Engineer: The target is a DUF6310 domain-containing protein from Cystobacterineae: MPHAGGANAHNKCADRIKNNSFPGWDVLVNGKQFDALVLATRTLWKVKTDDFDIHSPRSQAFFAKVKLPEIRREAKLAAQCGYNFVVGVKSAAHKAALEKLDKTLTIVVMNWC

The starting nanobody is: QVQLQESGGGLVQAGGSLRLSCKASGISLSDYNPTWYRQAPGKERELVALITTRGGTRTVDSVKGRFTISRDNVQNTVYLEMNNLKPEDTAVYYCNALNFETVEQYWGQGTQVTVSS

A model of the two together, with the target as the first chain:
Amino acid sequence: MPHAGGANAHNKCADRIKNNSFPGWDVLVNGKQFDALVLATRTLWKVKTDDFDIHSPRSQAFFAKVKLPEIRREAKLAAQCGYNFVVGVKSAAHKAALEKLDKTLTIVVMNWC
Amino acid sequence: QVQLQESGGGLVQAGGSLRLSCKASGISLSDYNPTWYRQAPGKERELVALITTRGGTRTVDSVKGRFTISRDNVQNTVYLEMNNLKPEDTAVYYCNALNFETVEQYWGQGTQVTVSS
């Protein structure tokens, strides 16, 4: 399905994922929307383009914690459907914050973004 | 030459246990997210368990509490400890290593696990 919601920058970041099989499209898996799919590696992506680094360290920790339950649900759904799951973020600080909270997540810094 | 070599499969009675190993050569598994998949006859290959470069693990609901994935980066090996095995666990088990930044992916040859009732 074509991208629904999200800013132009968000959609451009998702469309530029290396080997993205469906640029310009979101992917629906069991009623849940993902930002990209790489078929060759069976990898579903969620792209987070928040300006994480503008926040104080305390606010960064809080926002990462608040977002985590949804990310965990997405990761579990992907695994149950036989897919790898990756969260794309814009900065190393965002990656570190999420990894500190949950080691089971795979986080990639989207340098093309 | 990159190789992933599985071992530890075999025939076991229901309720039994097996420990699968996947030894890598030509790559360092510390840079990859190893994943165990399985494929029963006539079915699609399905994800069973994964471990991230950070050491976090995830298992699918059908094997949660029974299967444990682990890694030993010194031995360059990933393991799948399978307990309380059921006939529906019968499959060929495959080791996979994937680097999400480079999109490099390697597969082992597979090892047969057969669980008799």
């Amino acid at each position: 399905m074509p991208h629904a919601g999200g800013a132009n920058a968000h959609n451009k970041c998702a469309d530029r994922i290396k080997n993205n099989s469906f640029p310009g499209w979101d992917v629906l898996v069991n009623g849940k929307q993902f930002d990209a799919l790489v078929l060759a590696t069976r990898t579903l992506w969620k792209v987070k383009t928040d300006d994480f680094d503008i926040h104080s360290p305390r606010s960064q920790a809080f926002f990462a914690k608040v977002k985590l339950p949804e990310i965990r649900r997405e990761a579990k759904l992907a695994a149950q459907c036989g897919y790898n799951f990756v969260v794309g973020v814009k900065s190393a600080a965002h990656k570190a914050a999420l990894e500190k909270l949950d080691k089971t997540l795979t986080i990639v810094v989207m340098n093309w973004c | 030459q990159v190789q992933l070599q599985e071992s530890g499969g075999g025939l076991v009675q229901a309720g039994g246990s097996l420990r699968l190993s996947c030894k890598a050569s030509g790559i360092s598994l510390s840079d990859y997210n190893p994943t165990w998949y399985r494929q029963a006859p006539g079915k699609e290959r399905e994800l069973v368990a994964l471990i991230t470069t950070r050491g976090g693990t995830r298992t699918v609901d059908s094997v949660k509490g029974r299967f444990t994935i682990s890694r030993d980066n010194v031995q360059n090996t990933v393991y799948l400890e399978m307990n309380n095995l059921k006939p529906e666990d019968t499959a060929v088990y495959y080791c996979n290593a994937l680097n999400f930044e480079t999109v490099e992916q390697y597969w082992g040859q597979g090892t047969q696990v057969t669980v008799s009732s």

Analyst: All structures and changes in binding here are computed rather than measured.

Engineer: Binder Leu98, in CDR3, rests against target Thr41. True or false: L98F weakens predicted binding.

Analyst: True, it weakens. No reliable pose emerges, but the ring may be too bulky here.

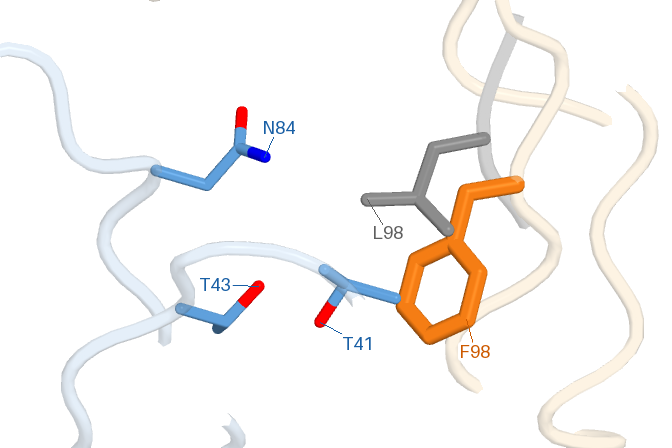
L98F, old side chain gray and new orange, with target Thr41, Thr43 and Asn84 in blue. Throughout, dashed lines are the polar contacts of just the one model drawn; some don't hold up in repeat predictions, and the text doesn't count them.

Engineer: Binder Arg58, in CDR2, contacts target Ala75 and Ala79 and hydrogen-bonds to Thr104. Does R58Y make this a weaker binder?

Analyst: Yes, far weaker in the prediction. Its placement is uncertain; a rigid ring may not fit where flexible arginine does.

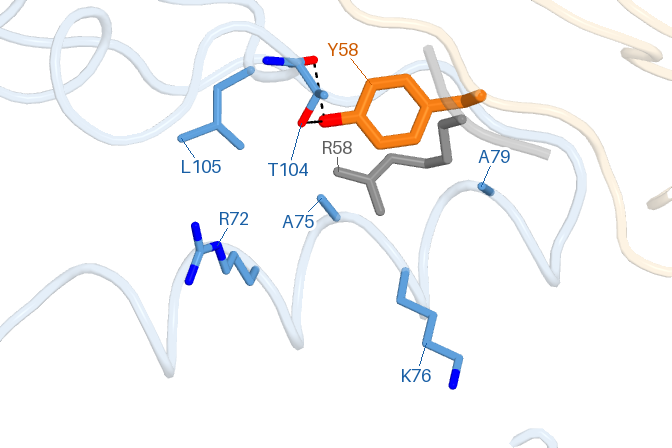
R58Y with target Ala75, Ala79 and Thr104.

Engineer: Binder Thr57, in CDR2, grazes target Thr104. Is the T57S candidate stronger or weaker than the baseline, our best design so far?

Analyst: Neither, it is predicted about on par. Serine keeps that glancing contact, suggesting the methyl group matters little. The baseline stays.

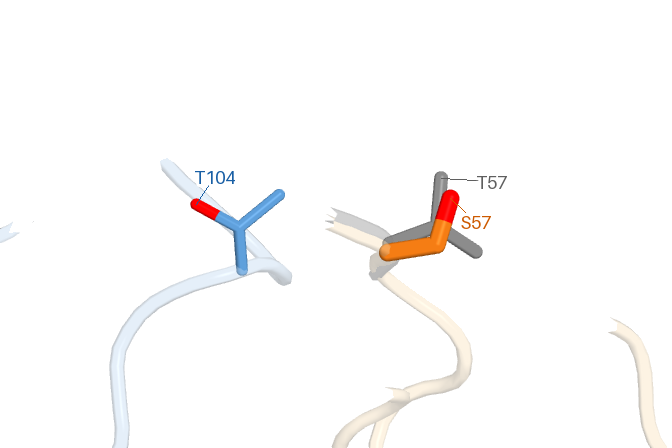
T57S with target Thr104.

Engineer: Binder Asn99, in CDR3, has no stable target contact. True or false: N99D weakens binding.

Analyst: True, predicted binding drops, with no dependable pose. Contacts don't explain why.

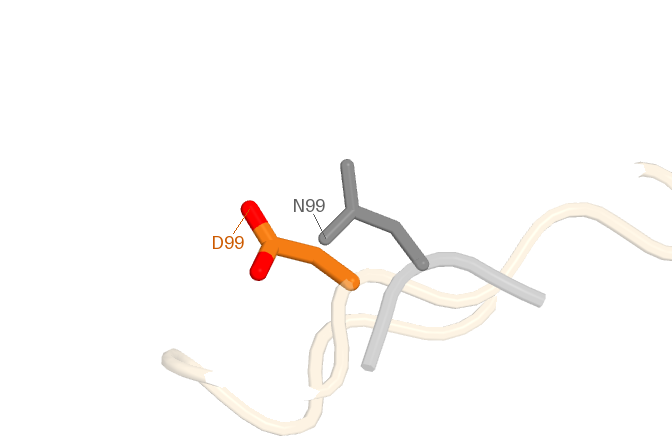
N99D, with no target residue close enough to show.

Engineer: Binder Leu98 touches target Thr41, while Phe100, also in CDR3, lies against target Thr43, Asn84, Val86 and Thr106. Do L98K and F100Y together weaken binding?

Analyst: Yes, it is expected to be weaker, and the new contacts are unresolved. Burying a charge or a hydroxyl could be costly.

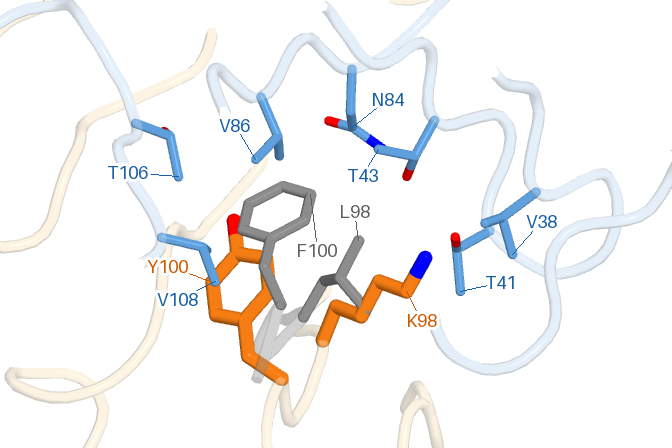
L98K and F100Y laid onto the earlier pose, with target Thr41, Thr43, Asn84, Val86 and Thr106.

Engineer: F100P alone removes the ring from that same patch. Is this candidate stronger or weaker than the baseline?

Analyst: Much stronger, as modelled, and it becomes the baseline. The pose shifts, with Pro100 only brushing target Lys95, Thr106, Ile107 and Val108. Binder Tyr37 now meets target Thr41 and hydrogen-bonds to its backbone, and binder Glu44 forms a salt bridge with target Arg42. Binder Leu98 and Val103 lose their packing against target Thr41 and Lys18, and binder Gln105 its hydrogen bond to target Ala40. Proline restricts the backbone, so it may hold CDR3 in a favorable shape.

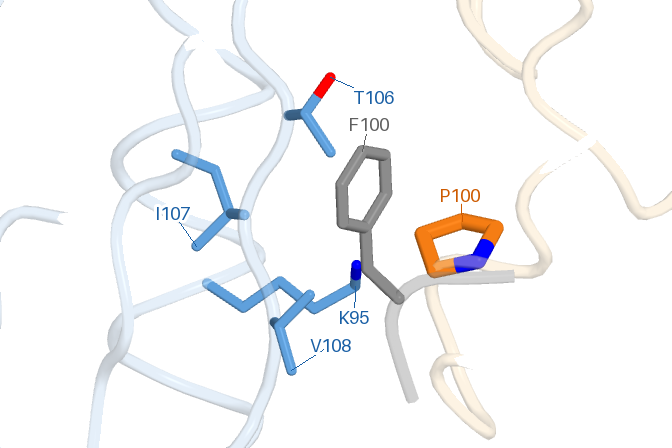
F100P, the old binder laid onto the new pose, with target Lys95, Thr106, Ile107 and Val108.

Engineer: Binder Leu98 now just reaches target Thr106. True or false: L98I weakens binding.

Analyst: True, computed binding falls. Ile98 has no lasting contact, although binder Val103 gains one with target Val108. Branching nearer the backbone may suit this pose poorly.

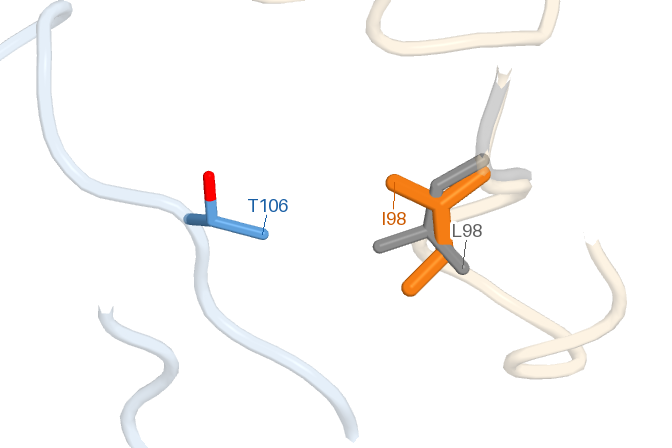
L98I with target Thr106.

Engineer: Binder Leu50, in CDR2, skims target Asn84 and Thr104, and Glu101, in CDR3, forms a salt bridge with target Lys95. Do L50I and E101M weaken binding?

Analyst: Yes, according to the prediction. Ile50 lightly touches target Asn84 and Thr106, and Met101 grazes target Val109 and Asn111. Losing the charge pair is a plausible cause, though neither substitution is isolated.

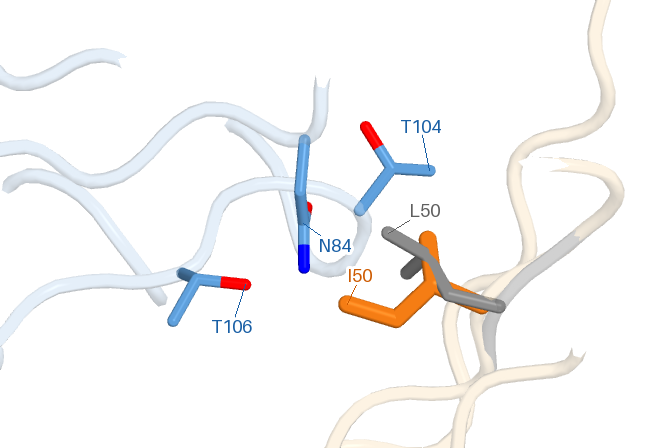
L50I with target Asn84, Thr104 and Thr106.

Engineer: In CDR2, Arg54 lies against target Glu99 and Lys103, and Arg58 hydrogen-bonds to target Thr104. Is the candidate with R54Y and R58E stronger or weaker than the baseline?

Analyst: Predicted far weaker, with no trustworthy pose. Removing two positive charges and adding a negative one may be unfavorable near target Glu99 and Asp102.

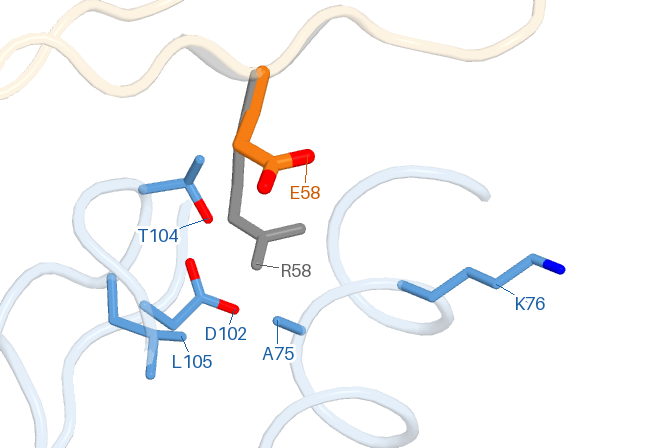
R58E laid onto the earlier pose, with target Ala75, Lys76, Asp102 and Thr104.

Engineer: Binder Thr57 grazes target Thr104, and binder Pro100 brushes target Lys95 and the strand from Thr106 to Val108. True or false: T57S with P100N weakens binding.

Analyst: True, modelled binding falls sharply. Ser57 keeps its contact, and Asn100 keeps all but Thr106. The pose shifts, costing binder Tyr37 its packing against target Thr41, and binder Arg58 its packing and a hydrogen bond with target Thr104. Since T57S alone is neutral in the starting design, losing proline is the likelier cause.

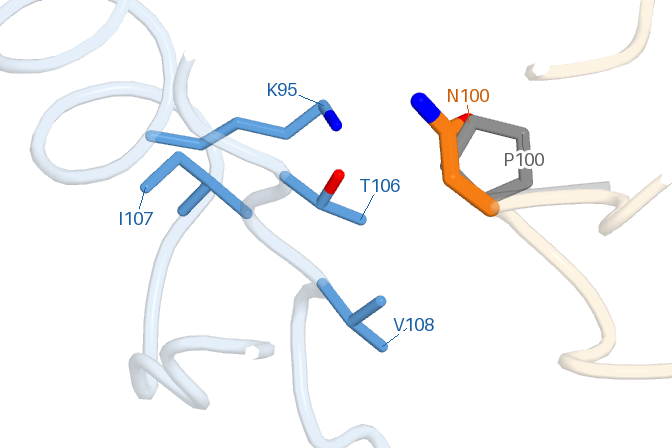
P100N with target Lys95, Thr106, Ile107 and Val108.

Engineer: In CDR2, Arg54 contacts target Glu99 and Lys103, and Gly56 skims target Lys103 and Thr104. Do R54G and G56P weaken binding?

Analyst: Yes, the predicted loss is large, and the binder cannot be placed reliably. Glycine removes the charge facing Glu99, and proline may distort the loop; either could be responsible.

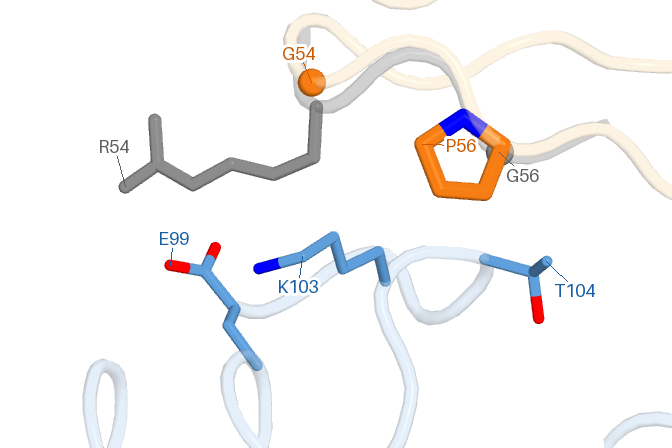
R54G and G56P with target Glu99, Lys103 and Thr104.

Engineer: Binder Thr57 still only grazes target Thr104. Is T57D stronger or weaker than the baseline?

Analyst: Stronger in the prediction, so it carries forward. Asp57 makes the same faint contact. Binder Arg45 gains packing against target Arg42, and binder Val103 against target Lys18 and Val108, while binder Tyr37, Leu47 and Arg58 lose some. The effect seems indirect, as the local contact doesn't explain it.

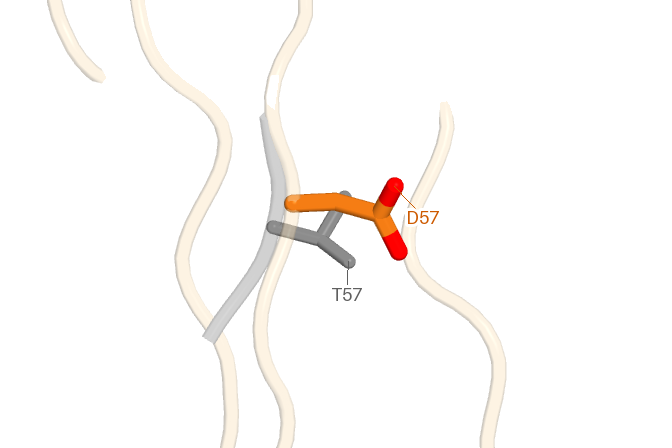
T57D, with no target residue near enough to draw.

Engineer: In CDR2, Thr52 hydrogen-bonds to the backbone of target Lys103 and rests on Thr104. Binder Gly56 skims both, and binder Arg58 brushes target Ala75 and Thr104. True or false: combining T52Q, G56S and R58N weakens binding.

Analyst: True, it is computed to be far weaker, with no convincing pose. Longer glutamine may break threonine's close hydrogen bond, but the three effects can't be separated.

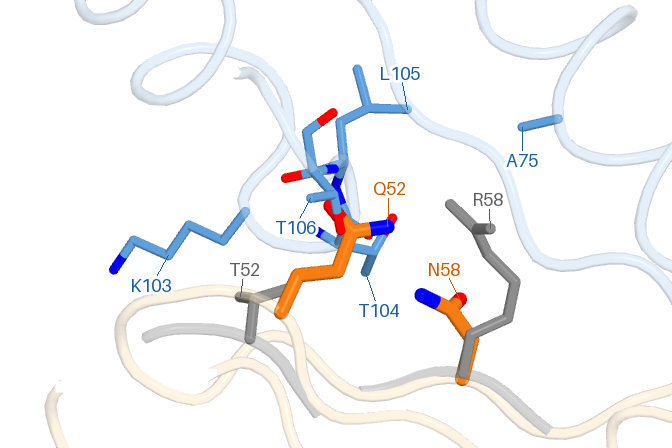
T52Q and R58N laid onto the earlier pose, with target Ala75, Lys103 and Thr104.

Engineer: Binder Leu98 lightly touches target Val86 and Thr106. Does L98Q weaken binding?

Analyst: Yes, predicted binding is much weaker. Gln98 finds no stable partner, and binder Trp107 loses its hydrogen bond to the backbone of target Ala40. The position seems to prefer an aliphatic side chain.

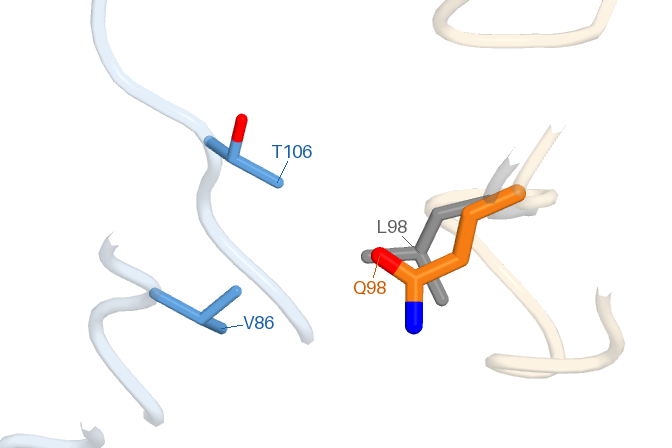
L98Q with target Val86 and Thr106.

Engineer: Binder Arg58 brushes target Ala75 and Thr104, while Val103, in CDR3, sits against target Lys18, Trp45 and Val108. Is R58I with V103Q stronger or weaker than the baseline?

Analyst: Stronger, as modelled, and both carry forward. Ile58 nestles against target Ala75 and Thr104. Gln103 contacts target Lys18 and hydrogen-bonds to its backbone and to Asn19. The pose shifts: binder Gly56 gains a backbone hydrogen bond with target Lys103, and binder Val60 and Asp61 engage target Gln80, while binder Tyr37, Glu44 and Arg45 lose polar links to target Thr41 and Arg42. Isoleucine's nonpolar fit, glutamine's amide or both may help.

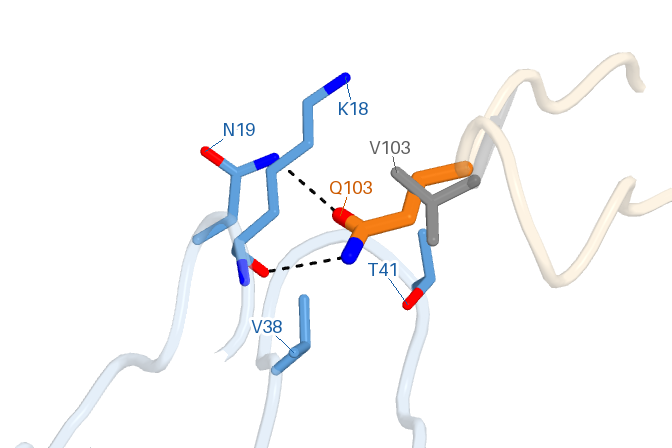
V103Q, the old binder laid onto the new pose, with target Lys18, Asn19, Val38 and Thr41.

Engineer: Binder Pro34, in CDR1, has no stable contact, binder Asp57 grazes target Thr104, and binder Leu98 now rests against target Thr41 and Asn84. True or false: combining P34T, D57T and L98I weakens binding.

Analyst: False, predicted binding strengthens, and all three are kept. Thr34 has no stable contact either, the restored Thr57 grazes target Thr104, and Ile98 sits against target Thr41. These contacts don't explain the gain. L98I alone is unfavorable in an earlier baseline, so the changed pose or its companion substitutions may matter.

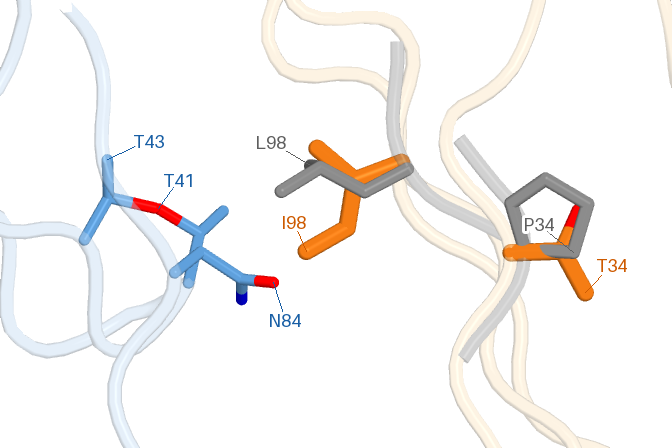
P34T and L98I with target Thr41, Thr43 and Asn84.

Engineer: Which design is best overall?

Analyst: This one, predicted to bind far better than the start, with a confidently modelled interface. It carries P34T, R58I, L98I, F100P and V103Q: QVQLQESGGGLVQAGGSLRLSCKASGISLSDYNTTWYRQAPGKERELVALITTRGGTITVDSVKGRFTISRDNVQNTVYLEMNNLKPEDTAVYYCNAINPETQEQYWGQGTQVTVSS

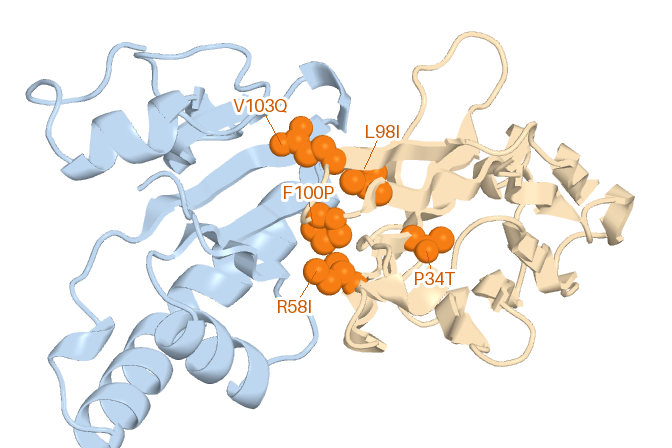
The final complex, target pale blue and binder pale orange, with side chains that differ from the start as orange spheres.

Engineer: What does this target want from a binder?

Analyst: In CDR3, the predictions most clearly favor proline at 100, beside target Thr106. They also favor an aliphatic residue at 98 against target Thr41, with leucine or isoleucine depending on context. Combined substitutions suggest an acid at 101 for target Lys95 and an amide at 103 for target Lys18 and Asn19.

In CDR2, the favored design meets the target's Lys103 and Thr104 loop with small Thr52 and Gly56, pairs positive Arg54 with target Glu99, and sets nonpolar Ile58 against target Ala75. Binder Asn33, Asp61 and Gln105 add hydrogen bonds to target Thr106, Gln80 and Ala40, respectively.

The predictions disfavor aromatic rings at binder positions 58 and 98, glutamine at 98, aspartate at 99, and combinations that replace Thr52, Arg54, Gly56, Pro100 or Glu101.